# Minibinder variants against an Azohydromonas acyltransferase

The target is the PEP-CTERM/exosortase system-associated acyltransferase from Azohydromonas.

Target sequence: MENNTLIDRFTRHFDLLPARDAASRREVLRLRHAVYCEELGYEPVTPSGLEQDEFDAHSSFALLRHRASGRTAGCVRLIRHPGHEGWRFPFERACGERLHPDYMDPAHRAGASEVSRLAVHQDFRRRRGEHDTPVGSGAPVSDISDRQYPLIAMGLFLAATALILNHGSEQSFVMVEPRLSRLLGSCGLNYTPVGELVEHHGLRGPYRTQRAEMLQYLRPESRALLEHLRDVLR

Starting minibinder: MDEEIRDLFYDLIEYLIRGFENGGAGPDDAKEFVDLFLFDKESMKMVLDDMEEFLDEVEDTEEDKEEIKELREKIKKLREILSE

Computed backbone of the complex, before any changes:
């Protein structure tokens, strides 16, 4: 019984949940505040301790909970097109004329989506150097095996894919640095550049995935976790 | 997977993961990634192609030029091994 399948390793330490009720949505918004406002400084700190924006009203969320501690370890957001004529996604507003002319198939615009706000709480990330220095971090975190950071970000990638598929998007978009787009491709999650890079807290660009392209090279174990997450997030 | 192929891919994937600003990833994640996602020659060749394109895009802006050269040498070695 020495197989540590992707599902086994992920579910041993984490639960992935849809964040549909007010309490779980607040957990997502608090985590976004901890990461985007407090840690990274990308957004202003707020008196409420919540990071939120106008796109949240048209979004689905996935929440990653650490089972042993009950803490919220990560999240990801899928912004769905609301159906309003002239409405634009965040990536469209950020890129403007830097988008390629045919970045979106207009026949599928109403069903399009954008993935954003993928965040992992800093307590659940392995810091650079912590791995290489046994005494590295100041205060010990709980059992290192409970952190299981190797799969957290990759599990959230598959959760985002599950949200896209459950929504029924033929096209979905991300606004990420090029390195992350290449990592996604290495997982078999194809994203194609659809515009020029822009300066926004580092160099980022718009990438598109299409349903037929995004699952082309997934391994059976990754497909199994994806299907599990689709069920969980339905 | 041949251990030499695995070790070379570790270094490539580790480079990509390193820049993930709010992920929970590190060197052990690169090992896990290689073991779980890179299972056949076609996916390996795709990653090498993507990696070379990425290095071409970032070479002028990356501060560690020597690391870029080392990564290219590893890609070259992997392509030679996989052409067998």
């Amino acid at each position: 019984m020495e197989n540590n399948t992707l599902i086994d390793r992920f579910t041993r330490h984490f639960d992935l949940l849809p964040a549909r009720d007010a309490a779980s949505r607040r957990e997502v918004l608090r985590l976004r505040h901890a990461v985007y406002c407090e840690e990274l400084g990308y957004e202003p700190v707020t008196p409420s301790g919540l990071e939120q924006d106008e796109f949240d009203a048209h979004s689905s969320f996935a929440l990653l909970r650490h089972r042993a501690s009950g803490r919220t370890a990560g999240c990801v957001r899928l912004i769905r097109h609301p159906g309003h004529e002239g409405w634009r996604f965040p990536f469209e507003r950020a890129c403007g004329e830097r988008l390629h002319p045919d970045y979106m198939d207009p026949a599928h615009r109403a069903g399009a989506s954008e993935v954003s706000r993928l965040a992992v709480h800093q307590d659940f990330r392995r810091r650079r150097g912590e791995h290489d220095t046994p005494v590295g971090s100041g205060a010990p975190v709980s059992d290192i095996s409970d952190r299981q950071y190797p799969l957290i970000a990759m599990g959230l990638f598959l959760a985002a894919t599950a949200l896209i598929l459950n929504h029924g998007s033929e096209q979905s978009f991300v606004m990420v640095e090029p390195r992350l787009s290449r990592l996604l491709g290495s997982c078999g999650l194809n994203y194609t550049p659809v515009g020029e890079l822009v300066e926004h807290h580092g160099l980022r660009g718009p990438y598109r995935t299409q349903r037929a392209e995004m699952l082309q090279y997934l391994r059976p174990e990754s497909r199994a976790l994806l299907e599990h997450l689709r069920d969980v997030l339905r | 997977m041949d251990e030499e192929i695995r070790d070379l891919f570790y270094d490539l994937i580790e480079y990509l993961i390193r820049g993930f600003e709010n992920g929970g990833a590190g060197p052990d994640d690169a090992k896990e990634f290689v073991d779980l996602f890179l299972f056949d020659k076609e996916s390996m060749k795709m990653v090498l192609d993507d990696m070379e394109e990425f290095l071409d895009e970032v070479e002028d802006t990356e501060e560690d030029k020597e690391e870029i050269k080392e990564l290219r040498e590893k890609i070259k070695k992997l392509r030679e091994i996989l052409s067998e």

All structures and binding effects described here are predicted by computation, not measured at the bench.

## Helix 1 and the periphery

The first round tests G19Y, which, per the model, probably lowers affinity for the target. G19 sits in the binder's helix 1 and only grazes target E177 and R179. With tyrosine there, the binder cannot be placed reliably, so there are no new contacts to read. A likely explanation is that the helix runs too close to the target to admit a ring.

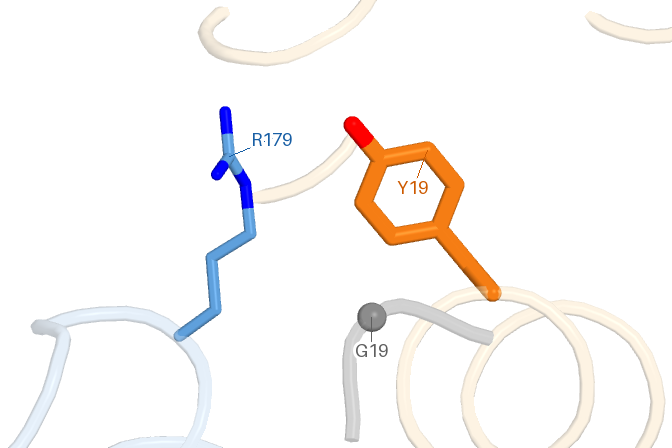
G19Y beside target R179, with the old residue in gray, the new one in orange and the target in blue. In every panel, a dashed line is a polar contact in that particular model; some don't hold up in repeat predictions, and the text doesn't count them.

In this model, E42D appears to leave the binder no better or worse at binding. Neither acid makes a lasting contact from this helix 3 position, so shortening the side chain should matter little. Elsewhere, binder F33 picks up target P150, but the starting design remains the incumbent.

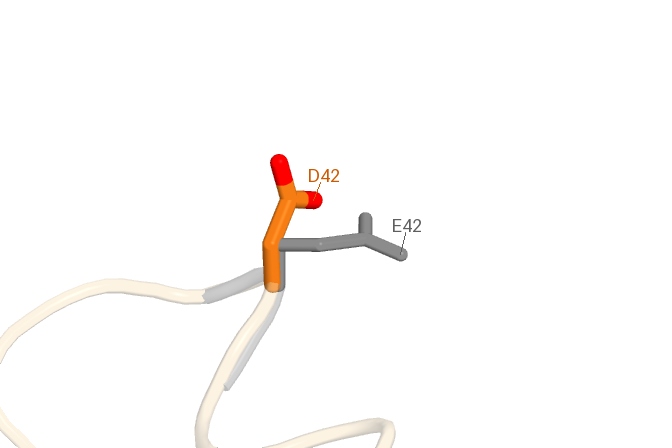
E42D, with the old binder laid onto the new pose and no target residue near enough to draw.

Carrying Y15Q, the predicted complex appears less stable than the incumbent. In helix 1, Y15 lies against target R179 and hydrogen-bonds to it, partly through backbone. The glutamine variant finds no dependable pose. Since glutamine can still form hydrogen bonds, the missing ingredient may be the ring's broad, flat surface.

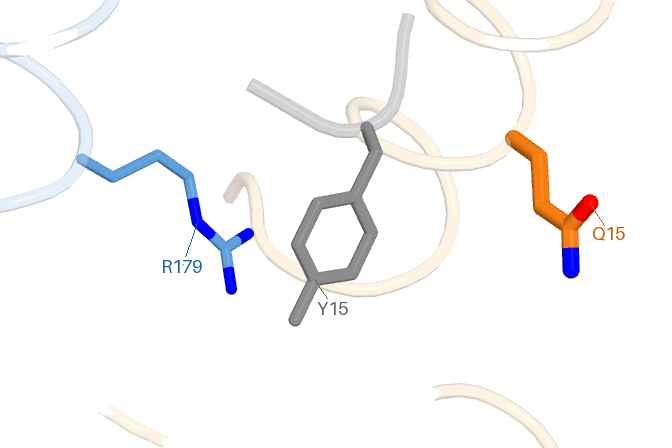
Y15Q laid onto the earlier design's pose, with target R179.

Y15R, the model suggests, probably reduces affinity too. The tyrosine that rests against target R179 becomes a flexible cation, and the binder's position turns uncertain. Loss of the ring is again a plausible cause, perhaps compounded by repulsion between the arginines.

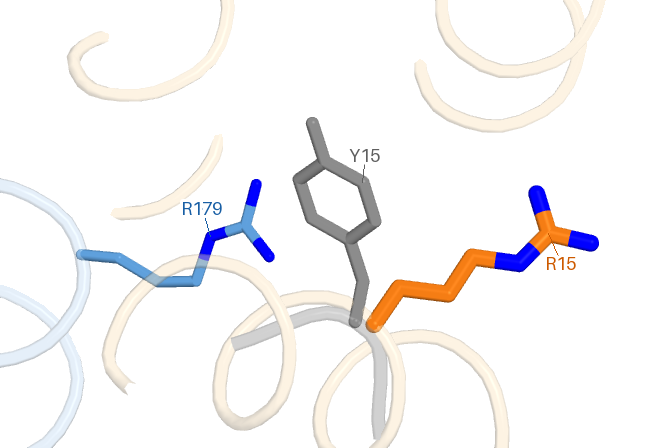
Y15R laid onto the earlier design's pose, next to target R179.

In the next round, G19L appears to leave the modelled binder worse at binding. Glycine's glancing approach to target E177 and R179 gives way to an ill-defined complex. Leucine is smaller than tyrosine and purely aliphatic, which suggests that the difficulty is bulk in general.

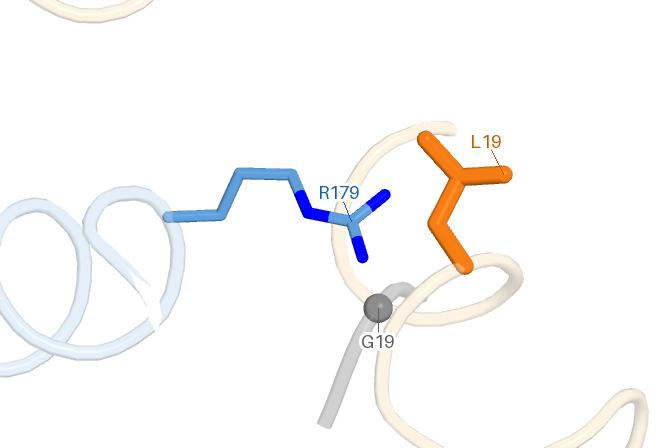
G19L beside target R179.

With G19R, the computed complex again looks less stable than the incumbent. Arginine could in principle pair with target E177, but it would also sit near target R179, and no trustworthy pose emerges. Aromatic, aliphatic and charged replacements all fall behind glycine, consistent with a shortage of room.

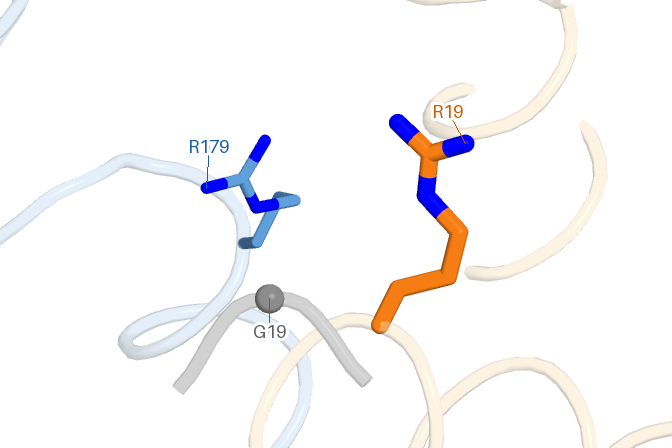
G19R beside target R179.

## Helix 2 near target R9 and P150

Per the model, E32L probably does not alter affinity. Binder E32 forms a salt bridge with target R9, whereas leucine leans on target P150 and L151. Meanwhile, binder F37 loses its hold on target M154 and C187. The new hydrophobic contact seems roughly to offset these losses, and the mutation is not kept.

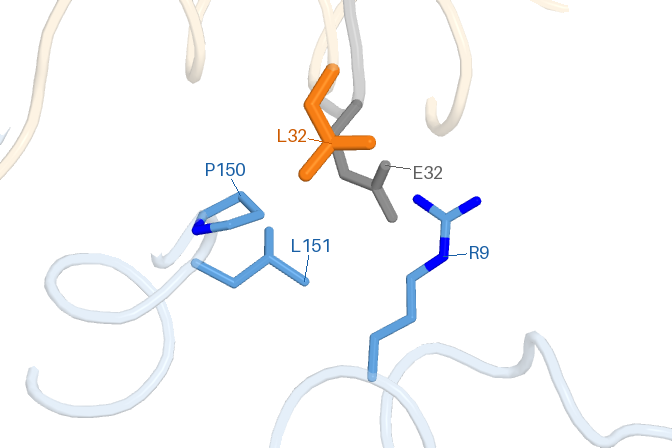
E32L with target R9, P150 and L151.

## The target helix around R179 and its surroundings

In this model, F54D appears to make the binder worse at binding. F54 projects from binder helix 3 onto target P178, R179 and R182. An acid might look attractive beside these arginines, yet the aspartate variant has no well-defined placement. Proline and the aliphatic stems of the arginines presumably offer a surface that needs nonpolar cover.

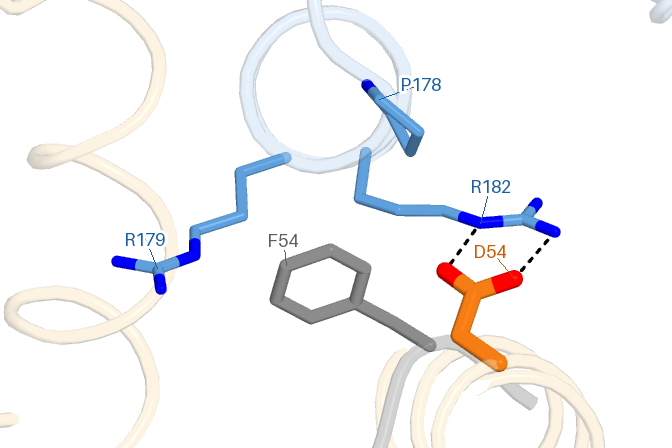
F54D with target P178, R179 and R182.

Carrying F54L, the predicted complex appears far more stable than the incumbent. Leucine touches the same target residues as phenylalanine: P178, R179 and R182. Around it, binder D50 trades its salt bridge with target R182 for a backbone hydrogen bond, and binder E62 loses its salt bridge with target R179. Farther off, binder N22 gains contact with target L40, while binder D29 leaves target P150.

These contacts do not readily explain so large a gain. Perhaps the smaller, branched side chain keeps the patch covered while letting the helix seat better. The F54L variant becomes the incumbent.

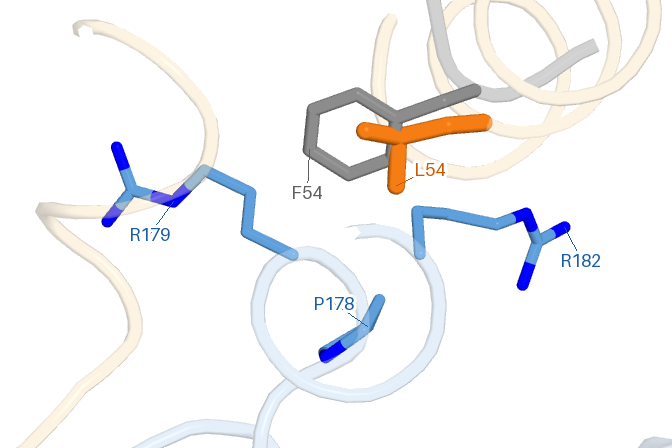
F54L with target P178, R179 and R182.

On that background, T61Y probably boosts affinity, according to the model. Farther along helix 3, threonine touches target L203, while tyrosine spans both L197 and L203. Binder E57 also gains a hydrogen bond to target Y207, and binder N22 a backbone hydrogen bond to target R125. The ring plausibly buries leucine surface that threonine cannot reach. T61Y is carried forward with F54L.

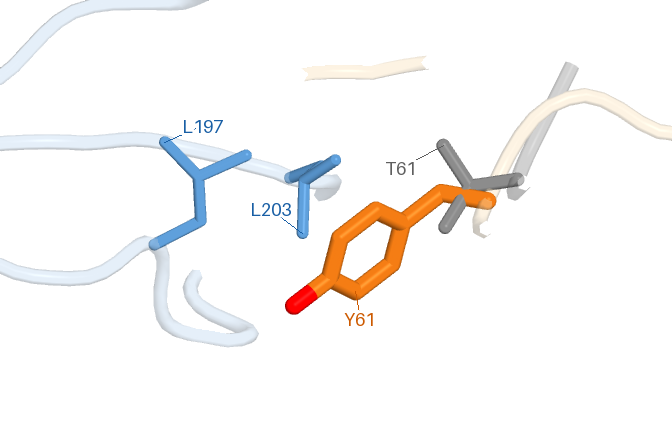
T61Y with target L197 and L203.

The reversion L54F appears to leave the modelled binder far worse at binding. Phenylalanine still meets target P178, R179 and R182, but binder F33 loses target P150 and binder E57 loses target L197. The preference for leucine thus holds with either residue at binder position 61, and probably reflects shape. L54 stays.

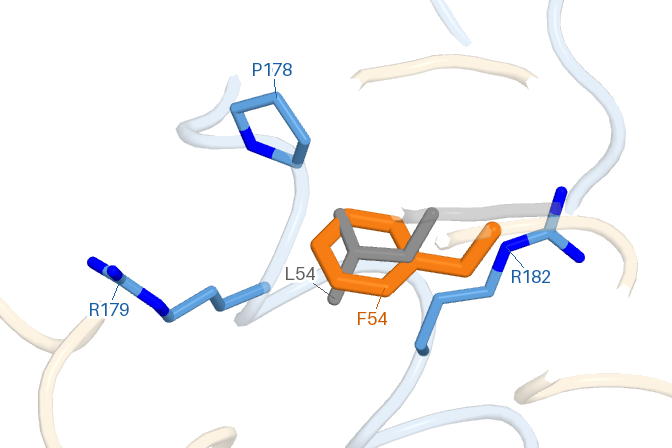
L54F with target P178, R179 and R182.

With L16S, the computed complex looks far less stable than the incumbent. From helix 1, L16 nestles against target R179, R182 and L183, and serine retains only L183. Binder E57 gains contact with target P178, evidently without making up the difference. A short polar side chain likely leaves a gap on the same target helix that binder L54 covers, so L16 is retained.

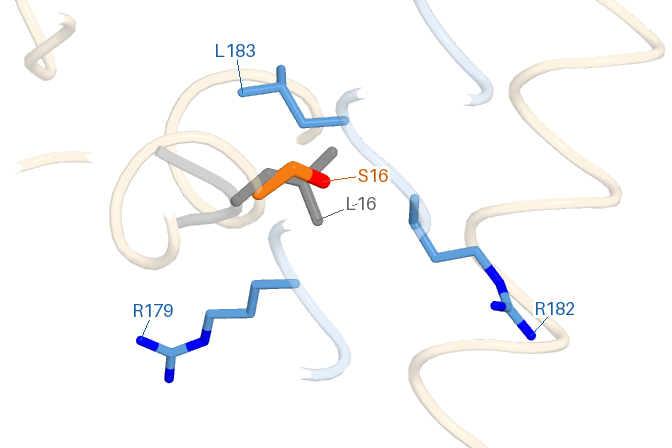
L16S with target R179, R182 and L183.

## Along the rim of the interface

Per the model, M46K probably raises affinity. In helix 3, methionine rests against target Y217. Lysine keeps that contact and adds a hydrogen bond to target N190, so its methylene chain seems to stand in for methionine while its amine finds a polar partner. Along the same helix, binder E53 now lies against target R182 and P193, and binder E57 against target Y207. M46K joins F54L and T61Y in the incumbent.

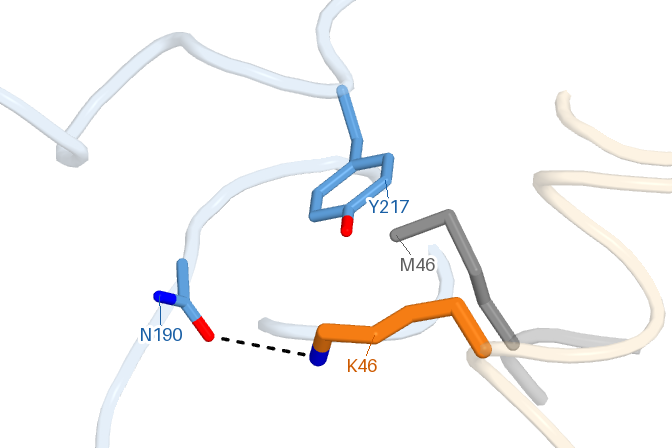
M46K with target N190 and Y217.

In this model, G26A appears to leave the binder worse at binding. G26, in the loop before helix 2, only brushes target R126. Alanine makes fuller contact, but binder D29 loses both its packing and its salt bridge with that arginine. There are gains elsewhere: binder R18 meets target R128, and target R179 takes a backbone hydrogen bond from binder Y15 and a salt bridge from binder E62. The methyl group may displace R126 from D29, or the loop may need glycine's backbone freedom. The incumbent stands.

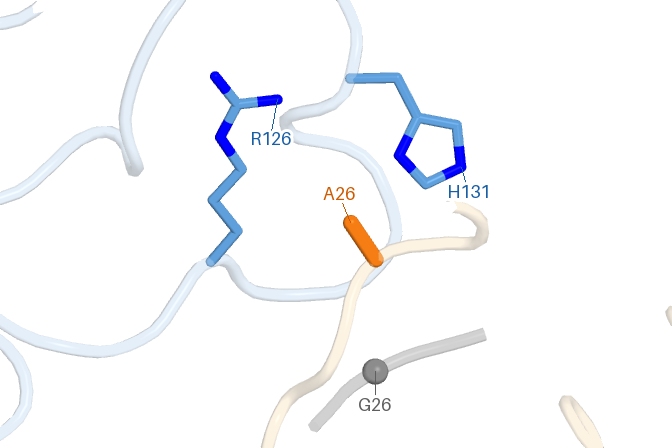
G26A with target R126 and H131.

Carrying Y15R, now on the M46K/F54L/T61Y background, the predicted complex appears far less stable than the incumbent. This time there is a pose to inspect. Tyrosine's packing against target R179 gives way to a backbone hydrogen bond, binder L16 loses R179, and binder F20 loses target A153.

Binder K46 gains a hydrogen bond to the backbone of target G185, and binder R18 no longer sits near the like charge of R179, but neither change rescues the variant. As with the earlier replacements, the inference is that the ring helps seat helix 1. Y15 is kept.

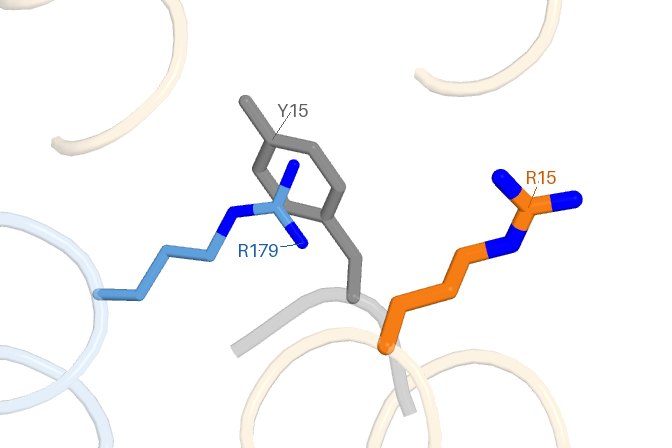
Y15R with target R179.

## The interface as a whole

The best design is M46K/F54L/T61Y. It is predicted to bind far better than the start, and its interface is modelled with confidence.

Final sequence: MDEEIRDLFYDLIEYLIRGFENGGAGPDDAKEFVDLFLFDKESMKKVLDDMEELLDEVEDYEEDKEEIKELREKIKKLREILSE

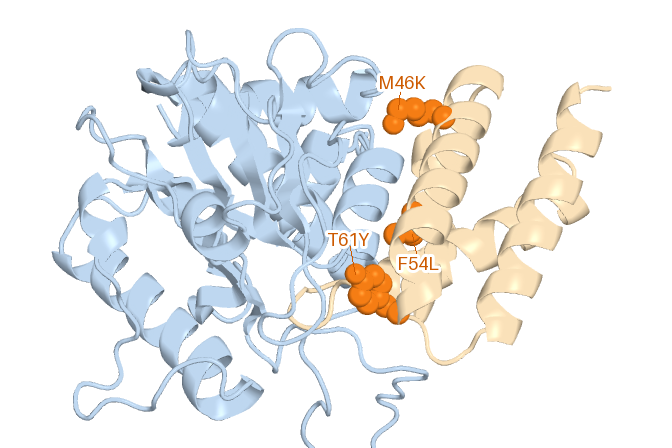
The whole final complex, with the target in pale blue, the binder in pale orange and the side chains of M46K/F54L/T61Y as orange spheres.

The predictions favor well-fitted nonpolar cover over the target's P178 to L183 stretch, despite its arginines. That means leucine at binder positions 16 and 54, tyrosine at 15, and glycine at 19, where space seems tight. Toward the edges, they favor tyrosine at binder position 61, over target L197 and L203, and lysine at 46, which serves both target Y217 and N190. Binder position 32 accepts glutamate or leucine, and 42 accepts either acid.

Other parts of the modelled interface are never mutated, so their importance is inferred from structure alone. Binder F20 sits among target L118, A153, F157, L180 and L183, and binder F33 covers target L183 and C187. Binder N22 hydrogen-bonds to target Y36, L118 and V120, while binder E53 and E57 form salt bridges with target R182.

The predictions disfavor bulk at binder position 19, even alanine at 26, serine at 16, and glutamine or arginine in place of the ring at 15. At 54, neither aspartate's complementary charge nor phenylalanine's larger surface is predicted to suit this target as well as leucine.